Student: The target is a CsbD family protein, with this sequence: MNWDKIEGNWKQMKGDVKTRWGKLTDDQLDVIDGKREKLAGQLQESYGIGREEAEQQIKEFEDSSR

The starting antibody Fv, numbered sequentially along each chain, is: VH: QVQLVESGAEVKKPGSSVKVSCKASGGTFSSSRSSWVRQAPGRGLEWMGRFSAYSGFTNYAQNFPGRVTITADKSTSTVYMELRSLTSDDTAVYYCARYDSSDDEEVWGQGTMVTVSS VL: AIRMTQSPSTLSASVGDRVTITCRASQTVNFYLAWYQQKPGKAPKLLIYDADTLESGVPSRFSGSGSGTEFTLTISSLQPDDFATYYCQQNSPSEPPTFGQGTRLEIK

Predicted structure:
């Protein structure tokens, strides 16, 4: 899946993102604003994981529908 | 170009099980997801389940409760689907499909006809 | 499970026609919608994924649109090779994938 489509539909996508990563708050999702880089940084902080693992989780989410 | 080859057609009796294999030539197993889809003669497509080699997770459709098991053999790049407690309603062509995120391409096997009759 | 309903069930058309097939979901699937083409005796072939993204190698006369619960597949100028059965499939990450019941596109 192309992250550009997720970013362009962020309002609709926030629910799916929050379901996948339940520790993220609505305020944090608003700050992320569909930016892949910001999501990766927030996952590192909220879940205590490294950048590589955060990127792997984001890639898995991006491809999960296929 | 990845190709998927499924095992041959099978004729089964009610109450028995069938296990269909799906072997990939090429591609990267660890970045792939394999799905099973069936189609009864003259009917539509029915999604059965998916195995992700990336996560190791398997997901199943709700309409086969406890009857479907999907497994994989990484060393041979092969995914298997076992359907148990067969009835005549299970007569169908069984397709495997694989998506490999490393080349962003979906490929399908040729289909395996499973006939369940007494 | 998310029900996918296609319309029409059968569509008759001539070469050169503009053809539209509709798919409706029982709940939102955002943009997680694919279109497949299937000819008798063959495996399904992916045409469109993510509602409007054309799969590599698929002719540009095919296009998809929609989001949420209503989606369309359009063939801008029907060719002889396009007579087939078409299926939509939702693949929202929150639910198991489901197919529509299919639309058979016939000559005439």
């Amino acid at each position: 899946m192309n992250w550009d489509k997720i970013e362009g539909n962020w309002k609709q996508m926030k629910g799916d993102v929050k379901t996948r990563w339940g520790k993220l708050t609505d305020d944090q999702l608003d700050v992320i604003d569909g930016k892949r880089e910001k999501l990766a940084g927030q996952l590192q902080e909220s879940y205590g994981i490294g950048r590589e693992e955060a990127e792997q989780q984001i890639k898995e989410f991006e491809d999960s529908s296929r | 170009q990845v190709q998927l080859v499924e095992s041959g057609a099978e004729v089964k009796k009610p109450g028995s099980s069938v296990k269909v294999s799906c072997k990939a030539s090429g591609g990267t197993f660890s970045s792939s997801r394999s799905s099973w889809v069936r189609q009864a003669p003259g009917r539509g497509l029915e999604w059965m389940g998916r195995f992700s080699a990336y996560s190791g997770f398997t997901n199943y459709a709700q309409n086969f409760p406890g009857r479907v098991t999907i497994t994989a053999d990484k060393s041979t790049s092969t995914v298997y689907m076992e359907l148990r407690s067969l009835t005549s309603d299970d007569t169908a062509v069984y397709y495997c499909a694989r998506y490999d995120s490393s080349d962003d391409e979906e490929v399908w096997g040729q289909g395996t006809m499973v006939t369940v009759s007494s | 499970a998310i029900r996918m309903t296609q319309s029409p069930s059968t569509l008759s058309a001539s070469v050169g026609d503009r053809v539209t097939i509709t798919c409706r979901a029982s709940q939102t699937v955002n943009f997680y919608l694919a279109w497949y083409q299937q000819k008798p005796g063959k495996a399904p072939k992916l045409l469109i994924y993510d509602a409007d993204t054309l799969e590599s190698g698929v002719p540009s006369r095919f296009s998809g649109s929609g989001s949420g619960t209503e989606f369309t597949l359009t063939i801008s100028s029907l060719q002889p090779d396009d007579f087939a059965t078409y299926y939509c499939q939702q693949n929202s990450p929150s639910e198991p994938p489901t197919f529509g019941q299919g639309t058979r596109l016939e000559i005439k």

Tutor: All the structures and binding outcomes here are predicted, and none is measured.

Student: The first trial changes VH Tyr54 to Arg, VL Asp50 to Leu and VL Pro93 to Asp. What happens?

Tutor: The set is predicted to be strongly deleterious. Originally, VH Tyr54 rests against target Gln56 and Glu60, VL Asp50 meets target Met1 and Lys5, and VL Pro93 grazes target Asp16 and Ser64. The variant cannot be placed reliably, so contacts do not explain the result. The starting design remains the template, the best design so far, on which each trial builds.

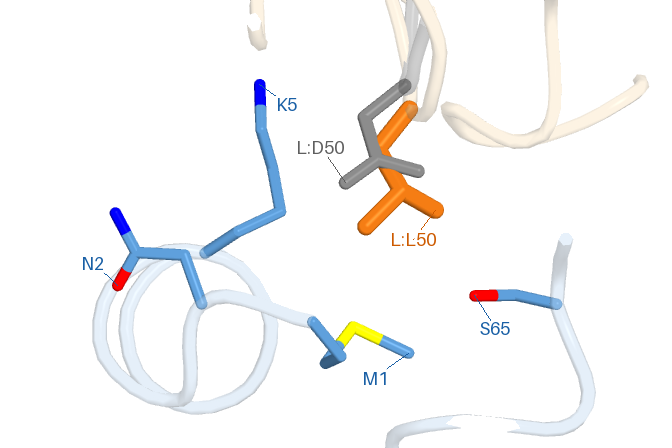
VL Asp50 to Leu near target Met1 and Lys5, with the old side chain gray, the new one orange and target residues blue. Each close-up shows one of several predicted models, with close polar atoms joined by dashes; a bond that most other predictions lack is treated as absent in the text.

Student: What about VH Arg33 to Glu with VL Asn30 to Tyr?

Tutor: This pair is also predicted to be strongly deleterious. In the template, VH Arg33 lies against target Asp63, and VL Asn30 hydrogen-bonds to target Asp16. Putting glutamate beside an aspartate could cause repulsion, but there is no dependable model of this complex, and neither replacement can be singled out.

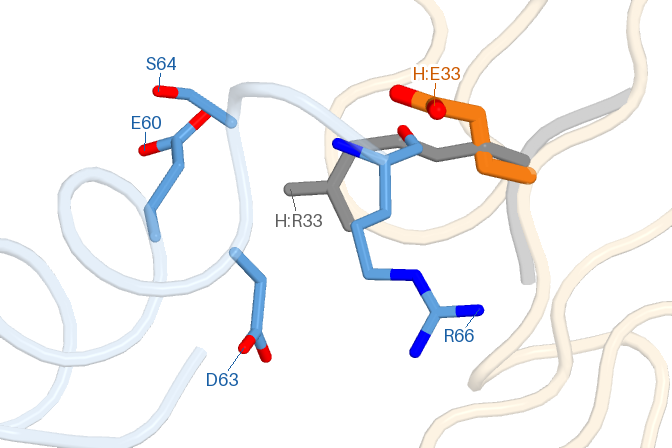
VH Arg33 to Glu, overlaid on the template's pose near target Glu60 and Asp63.

Student: And VL Asn30 to Leu with VL Tyr32 to Phe?

Tutor: Together they are predicted to be beneficial, and both enter the template. In CDR-L1, Leu30 trades the hydrogen bond to target Asp16 for packing against target Gln12 and Met13. VL Phe32 keeps the tyrosine's contacts with target Met1, Met13 and Ser65. Less polar side chains plausibly suit this methionine patch.

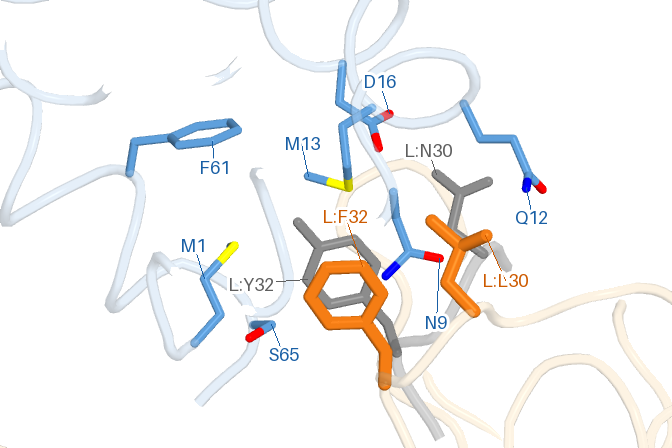
VL Asn30 to Leu and Tyr32 to Phe, with target Met1, Gln12, Met13 and Asp16.

Student: What comes of VL Pro93 to Phe and VL Pro97 to Arg?

Tutor: The predicted effect is beneficial, and the template takes both. These CDR-L3 prolines make little contact, whereas Phe93 lies against target Asp16, Phe61 and Ser65, and Arg97 hydrogen-bonds to the backbone of target Ser65 and Arg66. VH Arg50 also gains bonds to the backbone of target Ser64 and Arg66. Arginine is a long hydrogen-bond donor, which may help it reach the carbonyls of the target's C-terminal tail.

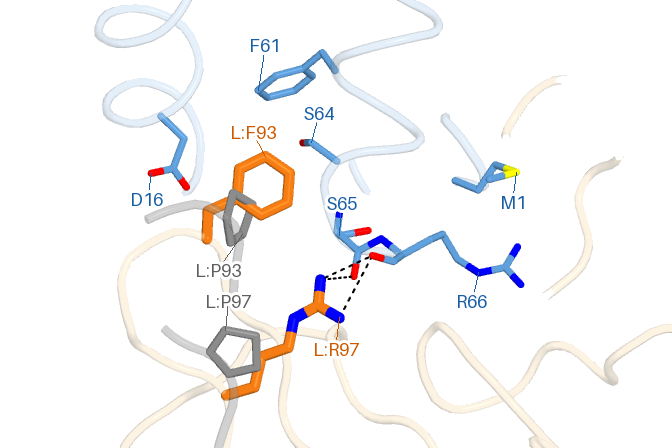
VL Pro93 to Phe and Pro97 to Arg, with target Asp16, Phe61, Ser65 and Arg66.

Student: How does VH Tyr54 to Phe fare alone?

Tutor: It is predicted to be neutral, so the template keeps tyrosine. Either ring in CDR-H2 rests against target Glu60, suggesting that the hydroxyl adds little. Hydrogen bonds from VL to target Met1 and Lys5 disappear without evident cost.

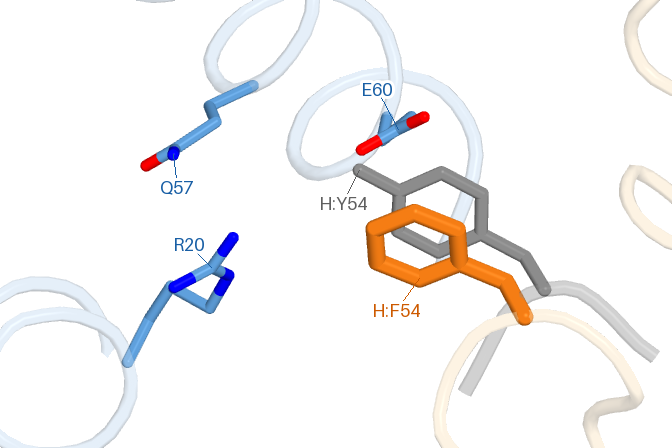
VH Tyr54 to Phe beside target Arg20, Gln57 and Glu60.

Student: And VH Tyr54 to Phe together with VL Tyr49 to Asp?

Tutor: That combination is predicted to be deleterious. VL Tyr49, a framework residue, packs against target Arg66, and aspartate makes a salt bridge there instead. Since VH Phe54 alone is neutral, VL Asp49 is the likelier cause. A broad ring against the arginine may be worth more than another charge pair.

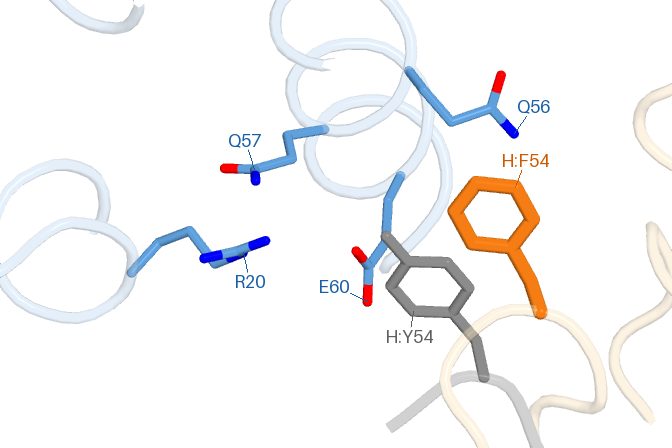
VH Tyr54 to Phe with target Gln56 and Glu60.

Student: What does VH Ser52 to Asp do?

Tutor: This replacement is predicted to be beneficial and joins the template. The CDR-H2 serine has no consistent contact, and the aspartate only brushes target Ser64, so the contacts leave the gain unexplained.

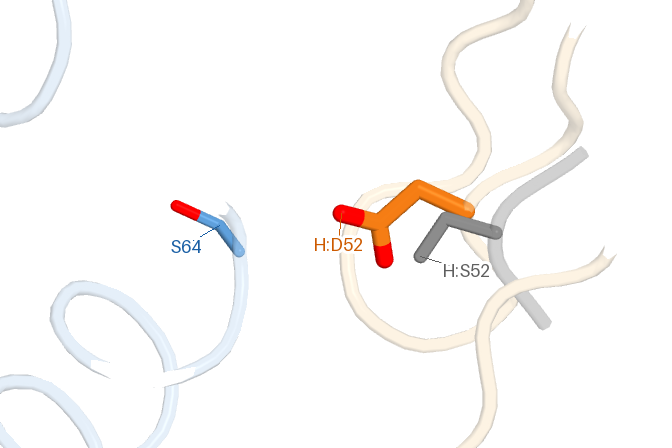
VH Ser52 to Asp near target Ser64.

Student: Next come VH Arg50 to Tyr, VL Leu30 to Ile and VL Phe31 to Arg. What is the result?

Tutor: They are predicted to be strongly deleterious. In the template, VH Arg50 bonds to the target's tail, VL Leu30 meets target Gln12 and Met13, and VL Phe31 nestles among target Met1, Lys5, Ile6, Asn9 and Met13. Arginine might fit poorly among those nonpolar groups and beside a lysine, but the variant's placement is too uncertain to tell.

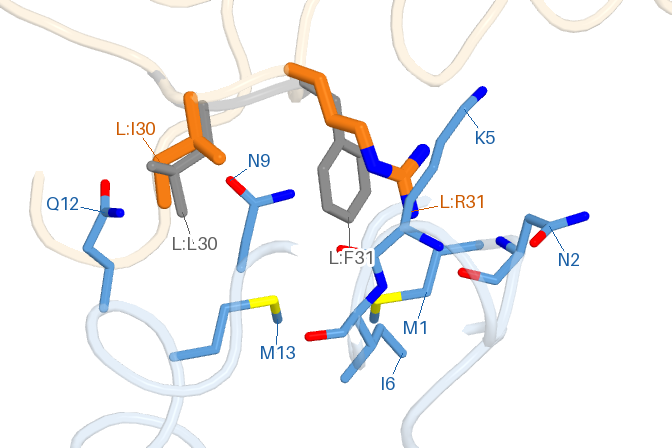
VL Phe31 to Arg and Leu30 to Ile, overlaid on the template's pose near target Met1, Lys5 and Met13.

Student: What about VH Arg33 to Lys, VH Tyr54 to Asn and VL Phe32 to Ser?

Tutor: A strongly deleterious effect is predicted. VH Lys33 loses the arginine's salt bridge and backbone hydrogen bond with target Glu60, although VH Asn54 hydrogen-bonds to that glutamate. VL Ser32 hardly reaches the surface that phenylalanine covers at target Met1, Met13 and Ser65. Lost packing and lost charge pairing could both contribute.

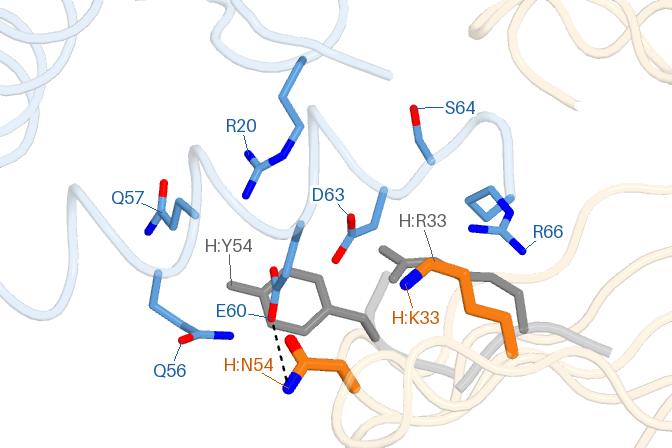
VH Arg33 to Lys and Tyr54 to Asn, with target Glu60 and Asp63.

Student: And VH Arg33 to Glu by itself?

Tutor: Alone, it is predicted to be strongly deleterious. This CDR-H1 position gives up its bonds to target Glu60 and most of its contact with target Asp63, while VH Arg50 loses its hold on the tail. The likely reading is that this acidic stretch of target helix disfavors a negative charge here.

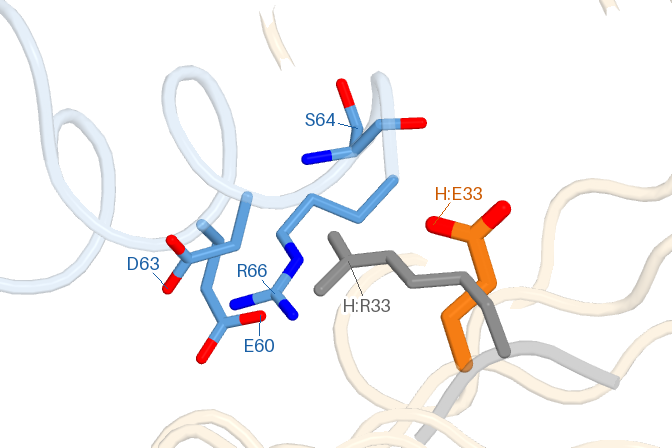
VH Arg33 to Glu with target Glu60, Asp63, Ser64 and Arg66.

Student: How do VH Arg50 to Tyr and VL Asp50 to Gly turn out?

Tutor: The pair is predicted to be deleterious. VH Tyr50 makes no lasting contact in place of the arginine's bonds to the backbone of target Ser64 and Arg66. VL Gly50 retains a hydrogen bond from its backbone to target Lys5, but loses the packing against that residue and target Met1. Either loss could matter.

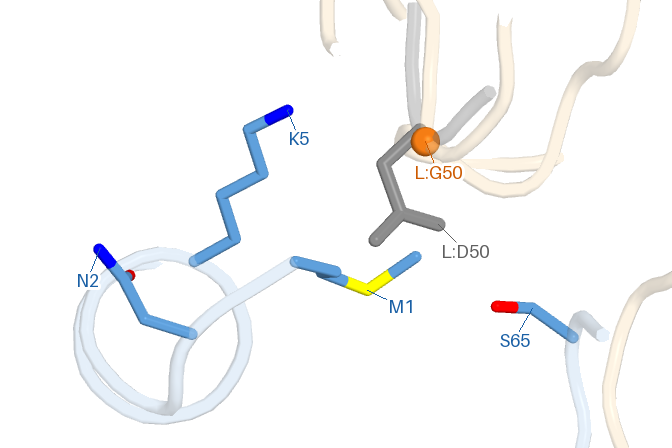
VL Asp50 to Gly beside target Met1 and Lys5.

Student: What happens with VL Asp52 to Arg?

Tutor: It is predicted to be strongly deleterious. The CDR-L2 aspartate forms a salt bridge with target Lys5, while arginine finds no stable partner. VL Phe31 also loses contact with target Asn9 and Met13. Reversing the charge probably removes an attraction and unsettles the neighboring packing.

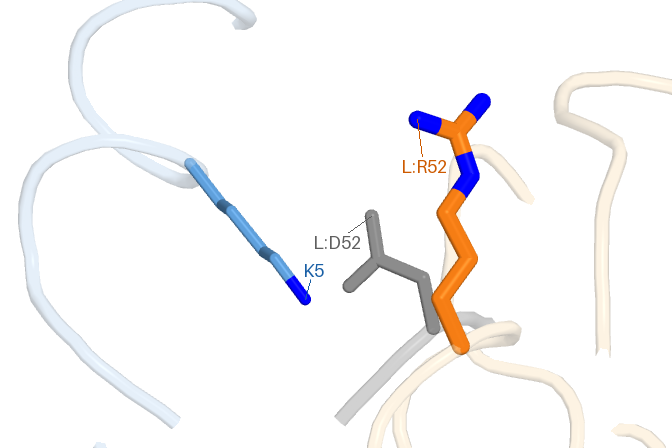
VL Asp52 to Arg near target Lys5.

Student: What about VH Arg33 to Lys, VL Phe32 to Leu and VL Asn91 to Lys?

Tutor: This set is predicted to be beneficial and becomes the template. Here VH Lys33 keeps the salt bridge to target Glu60 and lies against target Asp63 and Ser64. VL Leu32 packs only against target Met1, and VL Lys91 loses the asparagine's bond to the backbone of target Ser65, while VL Arg97 gains one to that of target Ser64. These mixed changes do not clearly explain the gain, but lysine evidently can serve at VH position 33.

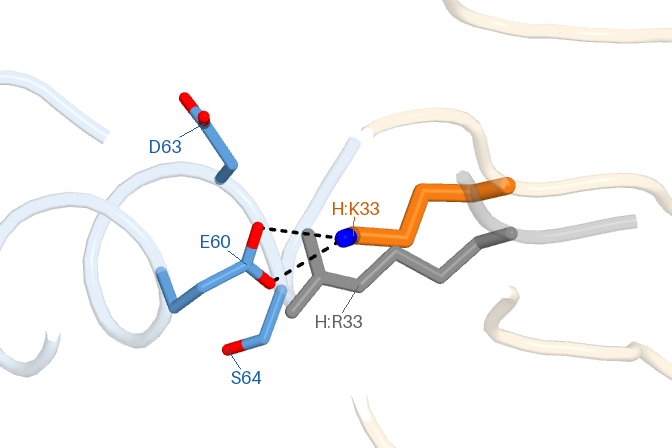
VH Arg33 to Lys with target Glu60, Asp63 and Ser64.

Student: And VH Tyr99 to Trp with VL Leu32 to Phe?

Tutor: Their predicted effect is deleterious. Trp99 in CDR-H3 meets target Asp63 and Arg66 as tyrosine does, and VL Phe32 regains target Met13 and Ser65. However, VH Arg50 and VL Arg97 lose hydrogen bonds to the tail. The added bulk may shift the target away from those arginines.

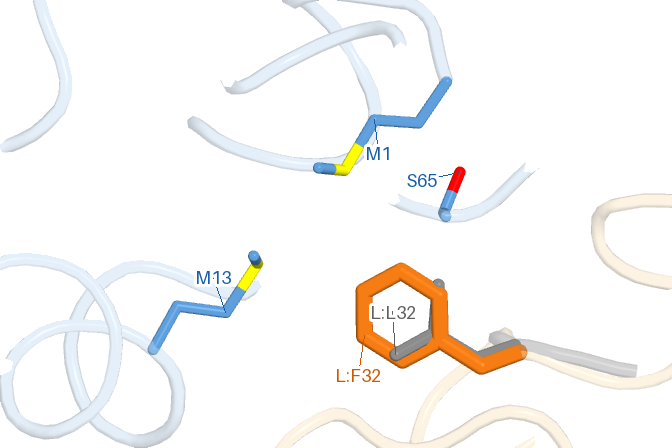
VL Leu32 to Phe with target Met1, Met13 and Ser65.

Student: What follows from VL Leu30 to His and VL Arg97 to His?

Tutor: They are predicted to be strongly deleterious. VL His30 still meets target Gln12 and Met13, but VL His97 merely grazes target Ser64, where arginine bonds along the backbone from there to target Arg66. Histidine's shorter reach at this position is a plausible cause, though the trial does not isolate it.

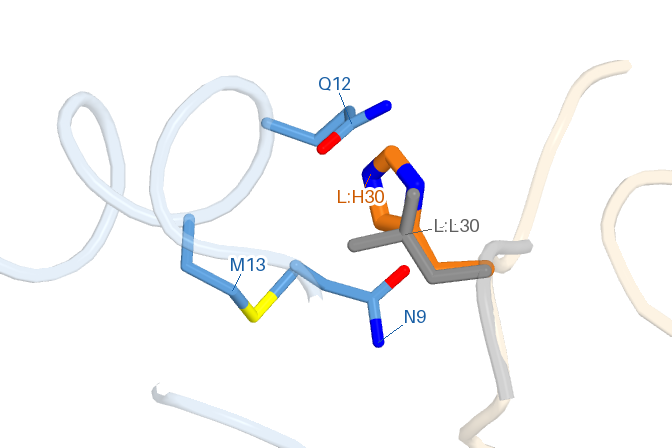
VL Leu30 to His beside target Asn9, Gln12 and Met13.

Student: How about VH Tyr99 to Met with VL Leu30 to Phe?

Tutor: This pair is predicted to be strongly deleterious too. VH Met99 keeps target Arg66 but loses target Asp63, and VL Phe30 keeps target Gln12 but loses target Met13. VL Phe31 also leaves that methionine, and VH Arg50 loses its tail bonds. Shape appears to matter as well as hydrophobicity.

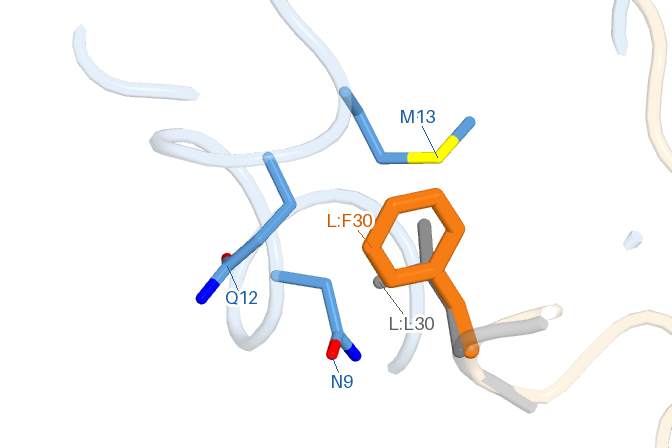
VL Leu30 to Phe beside target Asn9, Gln12 and Met13.

Student: Which design is best overall?

Tutor: It is the template carrying VH Lys33 and Asp52 with VL Leu30, Leu32, Lys91, Phe93 and Arg97. Together these replacements are predicted to be strongly beneficial relative to the start, and the interface is modelled with confidence. Its sequence is: VH: QVQLVESGAEVKKPGSSVKVSCKASGGTFSSSKSSWVRQAPGRGLEWMGRFDAYSGFTNYAQNFPGRVTITADKSTSTVYMELRSLTSDDTAVYYCARYDSSDDEEVWGQGTMVTVSS VL: AIRMTQSPSTLSASVGDRVTITCRASQTVLFLLAWYQQKPGKAPKLLIYDADTLESGVPSRFSGSGSGTEFTLTISSLQPDDFATYYCQQKSFSEPRTFGQGTRLEIK

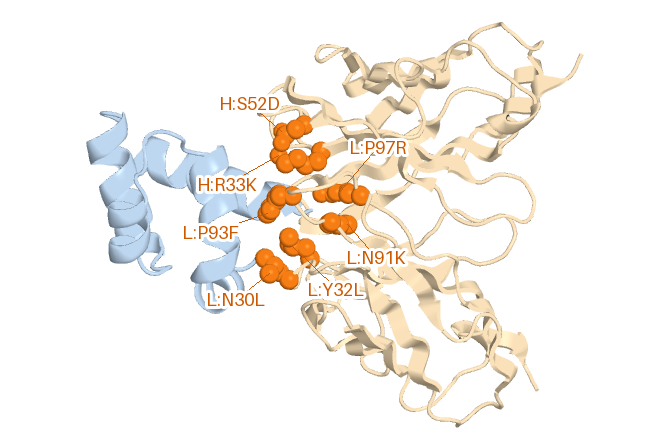
The final complex, with the target pale blue, the binder pale orange and side chains that differ from the start as orange spheres.

Student: So what does this target want from a binder?

Tutor: The predictions favor complementary charges, with lysine or arginine at VH 33 facing target Glu60 and Asp63, and aspartate at VL 52 facing target Lys5. They also favor aspartate at VH 52, for unclear reasons.

On the less direct evidence of combined replacements, they favor arginines at VH 50 and VL 97 to bond with the backbone of the target's tail. Nonpolar side chains suit the region around target Met1 and Met13, as supplied by VL Leu30, Phe31, Leu32 and Phe93. Tyrosines at VL 49 and VH 99 suit target Arg66.

The clearest thing to avoid is charge reversal at VH 33 or VL 52. The predictions also lean against charged or small polar residues at VL 31 and 32, and against larger rings that come at the expense of hydrogen bonds to the tail.